# Designing a minibinder against the thioesterase YigI

The target was the bacterial medium/long-chain acyl-CoA thioesterase YigI.

Target sequence: MSLTDDFKWVMNAPFLKLLGLEAVGVESGKVVSRLTVREDHHQQNGYVHAGVVGTMADHTAGAASATVMAEGFMPLTIEFKVNLLRPAVGRALVCEAKVLKAGKAVTVAESEVFAEDDNGEHKLVAKATVTLAVVPRR

Starting binder: GEYVPIEDDDDADFSEVLAYKDDDGELTATILGNATRLDPTKGPWLAVVASDNNPNGVILYADTLDEAKALVEAAL

Structure prediction before any mutation:
């Protein structure tokens, strides 16, 4: 799968640059993203803030959805649900998103967020189901 | 503009899918029926508008198809 202008547009959001979220794996219907954990990602007790985890899950699902949309279309999140399963502690977060169903009007995707510890071991910290509208990009 | 049915690609996940095409033939909105599957506390019609006045998109819920069309036309 080649990267489309629409996929690149989705990954070029200023908020992702603020967070340091980058795509590290891309194929049709699947995107893997990575975020190196910084001090300013933490909530007051030293865990990665749930807002960071949620943004990562939602945006990576949107990026995966963009890989299966026709040129000139973009994903717009209608809703998502995130189950926070473990405290997010580690040197990095990794999100794996995949498209479950690609309709003409609606795409459904799933995200799994993992925390990577100093030994490189991954633990699942969140899972999300994301419902996205397929809309023309203006 | 006009509303045209979109061919169902997944065995009617929604009861009705309508595209709104403007006078130039461009898709600027979509209306979905049976949206209570997504949020049972909201009306059964969902409109997604991506237009000149809402280029980033907006999502609106309605109780009837006529209301959904009115919301689309107000948001264009």
């Amino acid at each position: 799968m080649s990267l489309t202008d629409d996929f690149k547009w989705v990954m070029n959001a200023p908020f992702l640059k603020l967070l340091g979220l980058e795509a590290v794996g891309v194929e049709s219907g699947k995107v893997v993203s990575r975020l190196t954990v910084r001090e300013d990602h933490h909530q007051q007790n030293g865990y990665v803030h749930a807002g960071v985890v949620g943004t990562m899950a939602d945006h990576t699902a949107g990026a995966a959805s963009a890989t299966v949309m026709a040129e000139g279309f973009m994903p717009l999140t209608i809703e998502f649900k995130v189950n926070l399963l473990r405290p997010a502690v580690g040197r990095a977060l990794v999100c794996e998103a995949k498209v479950l169903k690609a309709g003409k009007a609606v795409t459904v995707a799933e995200s799994e967020v993992f925390a990577e510890d100093d030994n490189g071991e991954h633990k699942l910290v969140a899972k999300a189901t994301v419902t996205l509208a397929v809309v023309p990009r203006r | 503009g006009e509303y045209v049915p979109i061919e169902d690609d997944d065995d009617a996940d929604f009861s009705e899918v309508l595209a709104y095409k403007d006078d130039d033939g461009e898709l600027t909105a979509t209306i979905l029926g049976n949206a209570t599957r997504l949020d049972p506390t909201k009306g059964p019609w969902l409109a997604v508008v991506a237009s000149d006045n809402n280029p980033n998109g907006v999502i609106l819920y309605a109780d009837t198809l006529d209301e959904a069309k009115a919301l689309v036309e107000a948001a264009l």

All structures here are predictions, and every verdict on binding was computed from them rather than measured.

## Leucine 27 to glutamate and valine 58 to aspartate

This candidate ranked worse than the starting design and could not be placed reliably on the target. Binder Leu27 had rested against target Pro136 and hydrogen-bonded through its backbone to target Arg138, while binder Val58 had grazed target Leu76. Carboxylates are poor partners for nonpolar side chains, which may explain the loss, though either substitution could be responsible.

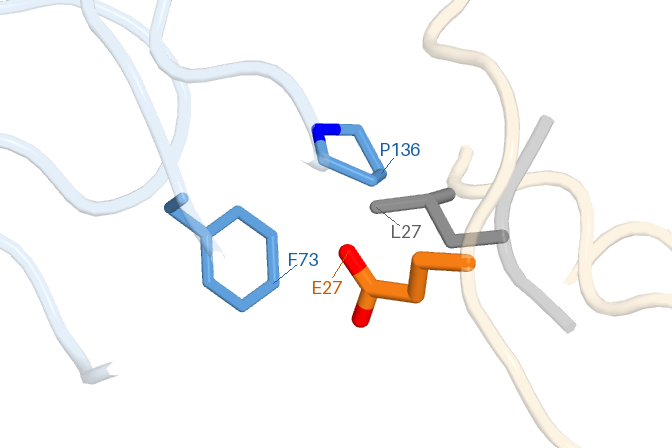
Leucine 27 to glutamate near target Phe73 and Pro136, with the old side chain gray, the new one orange and target residues blue. Only one of the repeated predictions is pictured each time, with dashes for its possible hydrogen bonds; the text follows the consensus of the predictions, so the two can differ.

## Aspartate 10 to glutamate and alanine 50 to lysine

The pair came out ahead in the prediction and became the best design so far. Asp10 had touched only target Lys101, whereas the longer Glu10 lay along Lys101, Ala102 and Gly103 and added a backbone hydrogen bond to Lys101. Lys50 kept alanine's contact with target Val135 and hydrogen-bonded to the backbone of Pro136 and Arg137.

Elsewhere, binder Leu38 gained a backbone hydrogen bond to target Glu79, while binder positions 27, 50 and 55 lost contacts with target Arg138. Extra reach plausibly helped, but the credit cannot be divided between the substitutions.

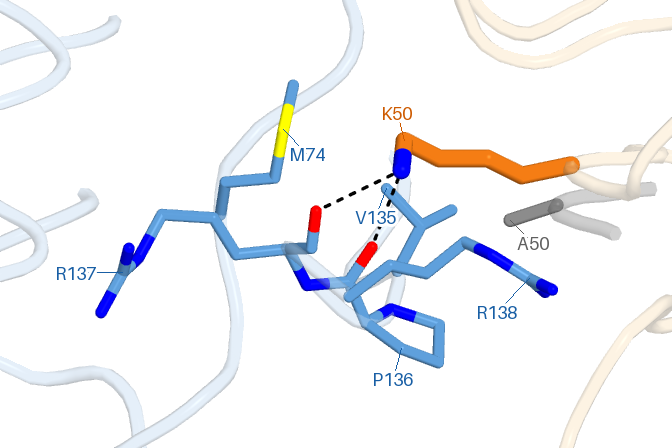
Alanine 50 to lysine, with target Val135, Pro136, Arg137 and Arg138.

## Valine 48 to isoleucine and asparagine 56 to serine

Predicted affinity was essentially unchanged, and neither substitution was kept. Ile48 sat against target Ala133 as valine had, and Ser56, like asparagine, only brushed target Leu76.

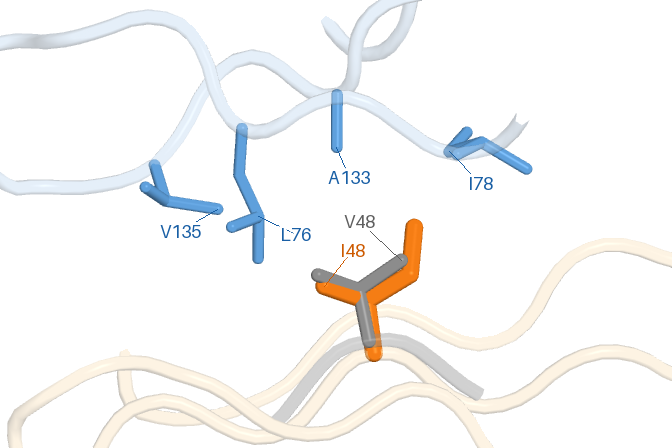
Valine 48 to isoleucine, with target Leu76, Ile78, Ala133 and Val135.

## Glutamate 10 to leucine, aspartate 11 to phenylalanine, leucine 32 to phenylalanine and aspartate 52 to tryptophan

This candidate was predicted to bind far worse, with no dependable binding arrangement. Besides replacing Glu10, it removed Asp11, which had hydrogen-bonded to the backbone of target Lys104 and Ala105, something a phenyl ring cannot do. Leu32 had contacted target Val106, and Asp52 had formed a salt bridge with target Arg138. Stripping polar groups from the binder's acidic loop is one possible cause among several.

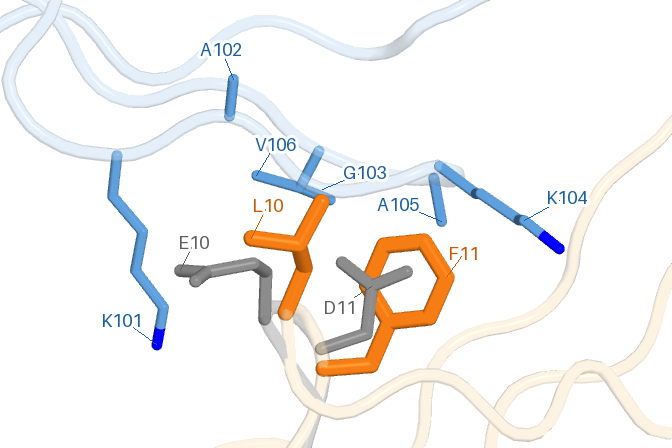
Aspartate 11 to phenylalanine and glutamate 10 to leucine, laid onto the earlier design's pose beside target residues Lys101 to Val106.

## Phenylalanine 14 to aspartate, leucine 27 to valine, arginine 37 to aspartate and tyrosine 61 to phenylalanine

Together these fell far behind in the prediction, and the pose became uncertain. Phe14 had leaned on target Val106 and Leu27 on target Pro136, while Arg37 and Tyr61 had lain at the edge of target Glu79. Trading an aromatic ring for a charge beside a valine looks costly, as does putting aspartate near a glutamate, but neither was tested alone.

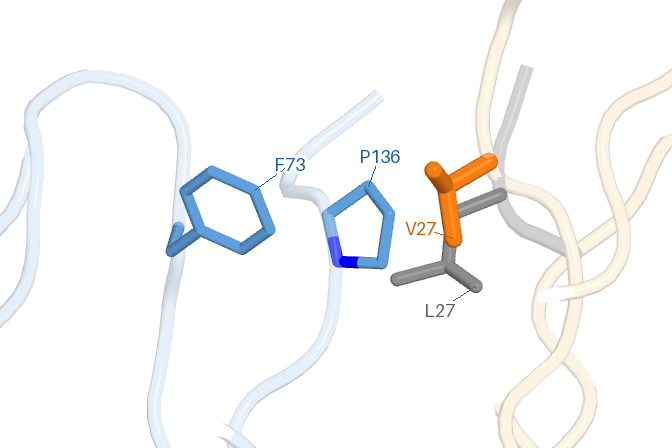
Leucine 27 to valine, with target Phe73 and Pro136.

## Threonine 28 to histidine

The candidate ranked level with the best design so far and was not retained. Neither residue at this strand position made a lasting contact with the target.

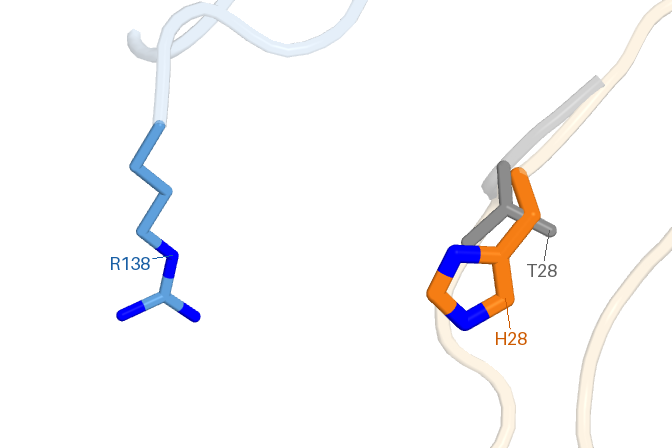
Threonine 28 to histidine, with target Arg138.

## Glutamate 10 to proline

Predicted affinity was lower. Pro10 gave up glutamate's contacts with target Lys101, Ala102 and Gly103. Its neighbours loosened too: binder Asp8 no longer lay against target Lys104, and binder Asp11 lost both its Gly103 contact and its hydrogen bond to the Lys104 backbone. Proline restricts the main chain and lacks an amide hydrogen, so it probably distorted this loop.

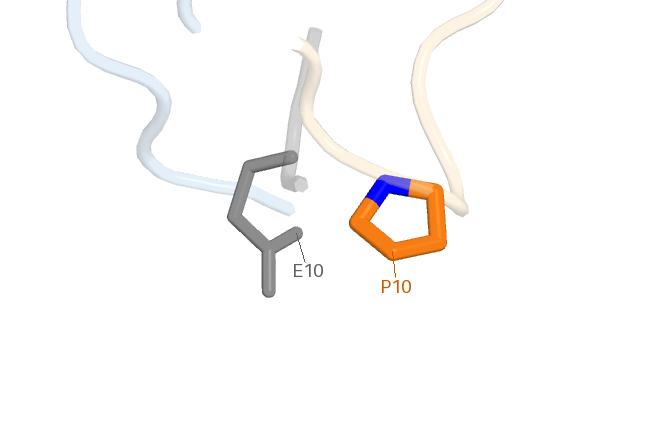
Glutamate 10 to proline, with the old binder laid onto the new pose and no target residue close enough to draw.

## Aspartate 52 to tryptophan

On its own, this substitution left predicted binding about the same and was not kept. The salt bridge to target Arg138 disappeared, and tryptophan found no stable partner. That bridge therefore seemed dispensable, which points to the other substitutions in the earlier candidate that carried Trp52.

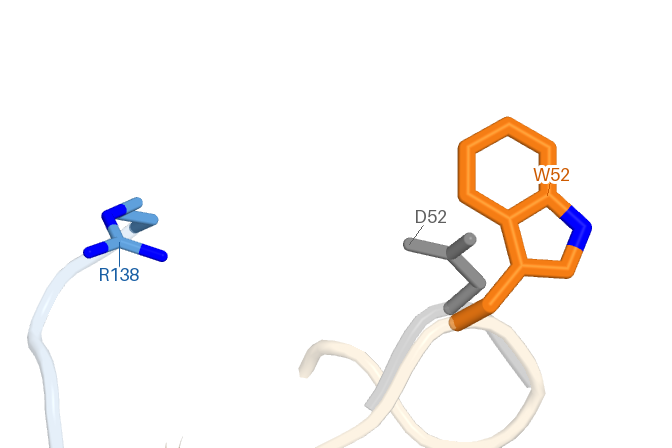
Aspartate 52 to tryptophan, with target Arg138.

## Glutamate 7 to isoleucine, glutamate 10 to glutamine, leucine 27 to alanine and valine 58 to tyrosine

A weaker binder was expected from this combination, which had no well-defined pose. Glu7 had skimmed target Lys104 and Glu10 had lain against target Lys101, so negative charge was withdrawn from a lysine-bearing patch. The candidate also shortened the side chain facing target Pro136 and added bulk near target Leu76. Any of these could have contributed.

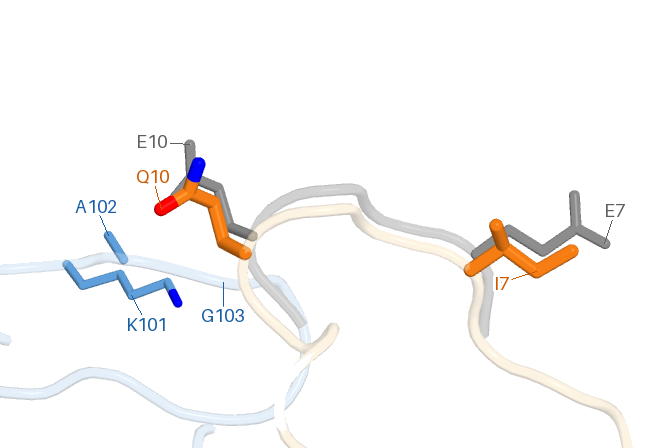
Glutamate 10 to glutamine and glutamate 7 to isoleucine, with target Lys101, Ala102 and Gly103.

## Phenylalanine 14 to methionine and serine 51 to glutamine

The candidate ranked far worse, and its position on the target was unresolved. Ser51 had made no persistent contact, so suspicion falls on losing Phe14 from target Val106. Methionine is also hydrophobic, which suggests that the ring's shape mattered, although an effect of Gln51 cannot be excluded.

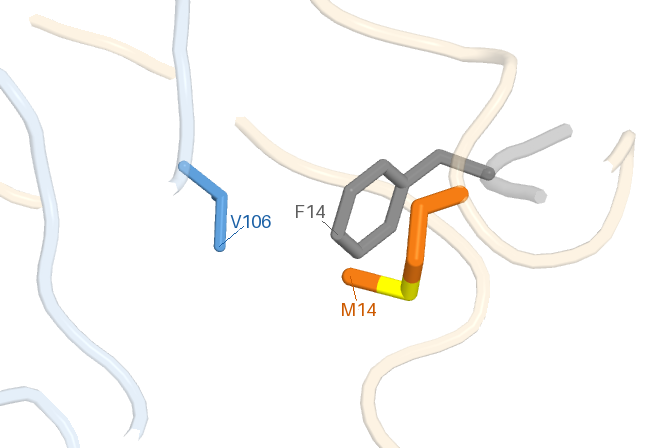
Phenylalanine 14 to methionine, laid onto the earlier design's pose beside target Val106.

## Glutamate 26 to arginine, leucine 27 to glutamine, valine 48 to isoleucine and asparagine 56 to serine

This set was predicted to bind better and was carried forward whole. Gln27 still rested on target Pro136, Ile48 met target Ala133, Ser56 grazed target Leu76, and position 26 remained without a regular partner. Because Ile48 and Ser56 had been neutral together, Arg26, Gln27 or the combination probably supplied the gain. The contacts do not show how.

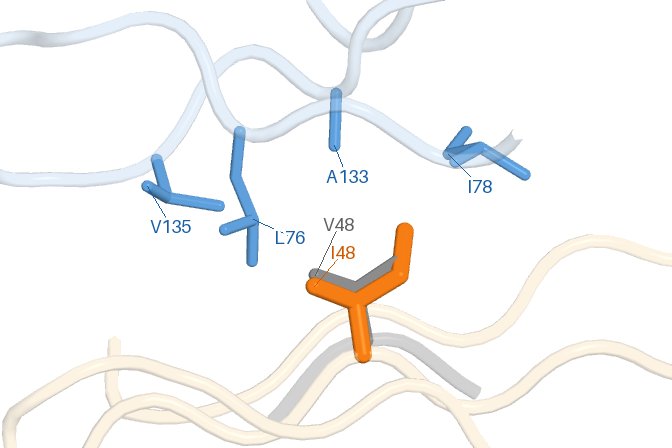
Valine 48 to isoleucine, with target Leu76, Ile78, Ala133 and Val135.

## Phenylalanine 14 to asparagine and glutamine 27 to isoleucine

Predicted affinity was far lower, and no trustworthy pose emerged. The substitutions replaced the binder's partners for target Val106 and Pro136. A small amide is a poor stand-in for a ring against valine, and the result matched the earlier replacements of Phe14, though branched Ile27 may share the blame.

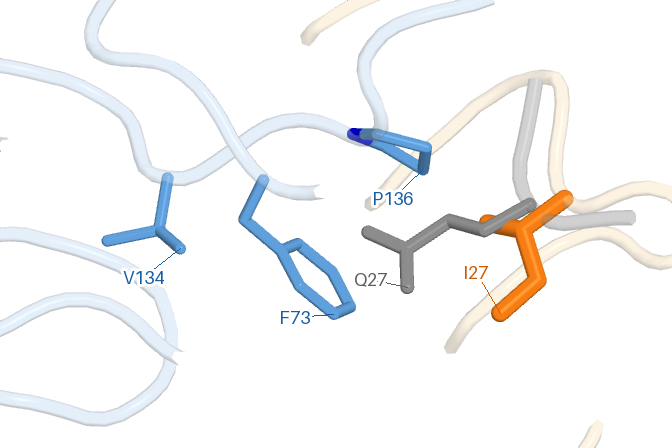
Glutamine 27 to isoleucine, with target Phe73, Val134 and Pro136.

## Serine 15 to glycine

Glycine came out ahead in the prediction and joined the best design so far. Neither residue engaged the target directly. However, binder Asp11 gained a hydrogen bond to the backbone of target Val106, while binder Leu38 lost its backbone bond to target Glu79. Glycine's conformational freedom may have let the acidic loop settle more closely.

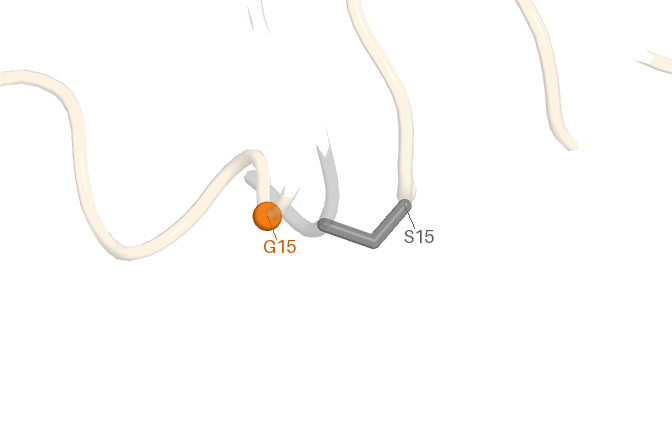
Serine 15 to glycine, with no target residue close enough to draw.

## Glutamate 10 to alanine and tyrosine 61 to alanine

These truncations were expected to make a weaker binder. Ala10 kept its contact and backbone hydrogen bond with target Lys101 but no longer reached Ala102 or Gly103, and Ala61 lost tyrosine's marginal contact with target Ile78. New contacts from binder Lys42, Lys50 and Ile59 evidently did not compensate. Lost reach at position 10 is a plausible cause, as is poorer support within the binder without Tyr61.

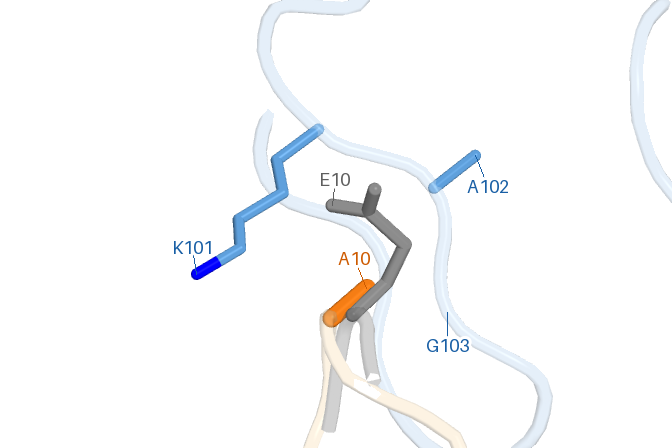
Glutamate 10 to alanine, with target Lys101, Ala102 and Gly103.

## Aspartate 8 to glutamate and leucine 71 to alanine

This candidate ranked worse. Glu8 touched target Gly103 and Lys104 but lacked aspartate's hydrogen bond to the Lys104 backbone, so the shorter side chain may have positioned its carboxylate better. Position 71, in the binder's helix, lay off the interface, although shrinking it could have loosened the fold.

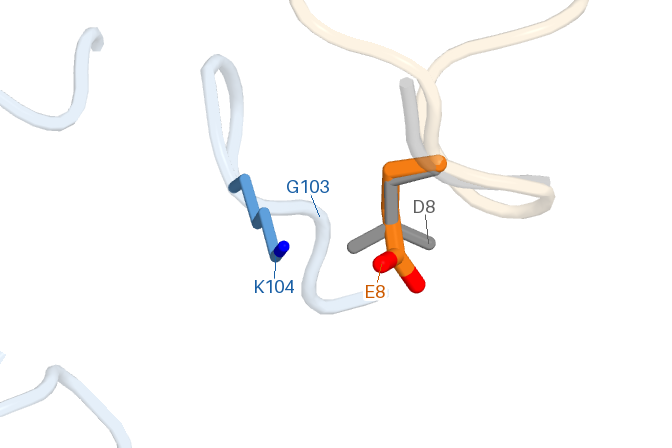
Aspartate 8 to glutamate, with target Gly103 and Lys104.

## Arginine 26 to leucine and leucine 38 to alanine

The prediction put this pair far behind. Leu26 removed a positive charge close to target Arg138, which by itself might have been expected to help. Leu38 had nestled against target Thr131, whereas Ala38 merely brushed target Glu79. The lost packing is the likelier explanation, though it was not isolated.

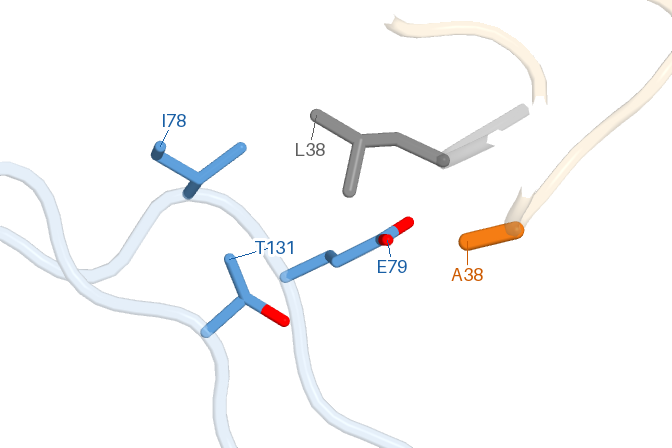
Leucine 38 to alanine, with target Ile78, Glu79 and Thr131.

## Glycine 33 to tyrosine and isoleucine 59 to leucine

Predicted affinity was higher, and both substitutions were kept. Tyr33, like glycine, had no consistent target contact, and Leu59 met target Ile78 as isoleucine had.

The differences appeared elsewhere. Binder Val17 reached target Ala105, and binder Asn34 and the Leu38 backbone hydrogen-bonded to target Glu79. Meanwhile, binder Glu10 lost its backbone bond to Lys101 and its Gly103 contact, and binder Leu32 left Val106. The binder apparently reseated itself, through either substitution or both.

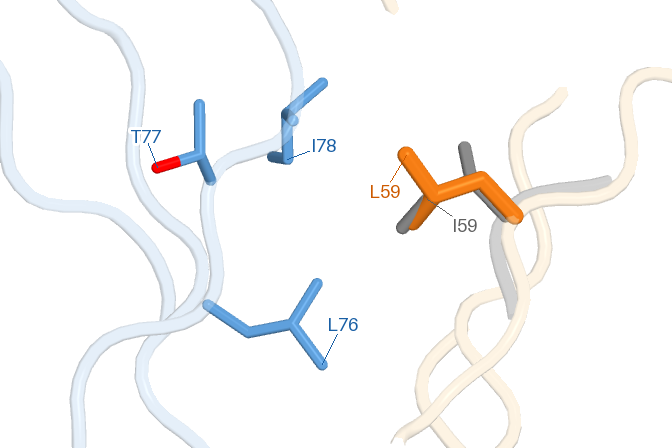
Isoleucine 59 to leucine, with target Leu76, Thr77 and Ile78.

## The final design and what YigI wants

That last candidate was the best overall, ranking far better than the start with a confidently predicted interface. It carried Glu10, Gly15, Arg26, Gln27, Tyr33, Ile48, Lys50, Ser56 and Leu59.

Final binder: GEYVPIEDDEDADFGEVLAYKDDDGRQTATILYNATRLDPTKGPWLAIVKSDNNPSGVLLYADTLDEAKALVEAAL

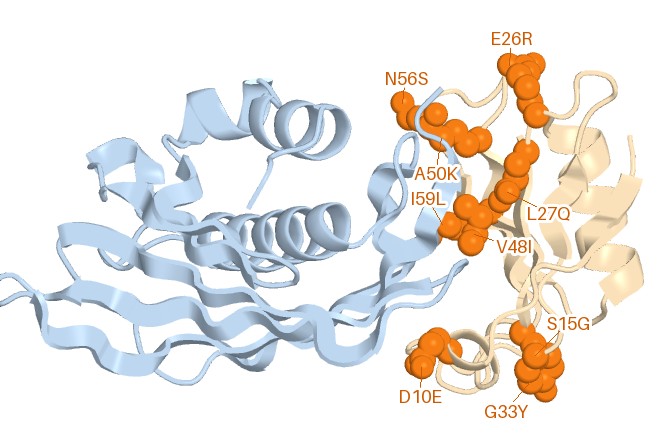
The whole final complex, with the target pale blue, the binder pale orange and side chains that differ from the start as orange spheres.

The predictions favor an acidic binder loop against target residues Lys101 to Val106. Asp8 and Asp11 hydrogen-bonded to the target backbone, Glu10 lay along Lys101 and Ala102, and Asp13 formed a salt bridge with Lys101. Nonpolar Ile6 and Val17 covered target Ala105, and flexible Gly15 seemed to help the loop fit.

On the target's strands, the predictions favor hydrophobic side chains: binder Phe14 against Val106 and Thr131, Leu38 against Glu79 and Phe80, and Leu46, Ile48 and Leu59 around Ile78. Target Glu79 also took a hydrogen bond from binder Asn34. At the target's C-terminal end, long polar side chains suited the models, with Gln27 on Pro136 and Lys50 crossing Val135 to the backbone beyond. The salt bridge to Arg138 appeared optional.

The predictions argue against proline at binder position 10 and, from combined substitutions only, against removing the acidic loop's charges, lengthening Asp8, shrinking Leu38 or replacing Phe14.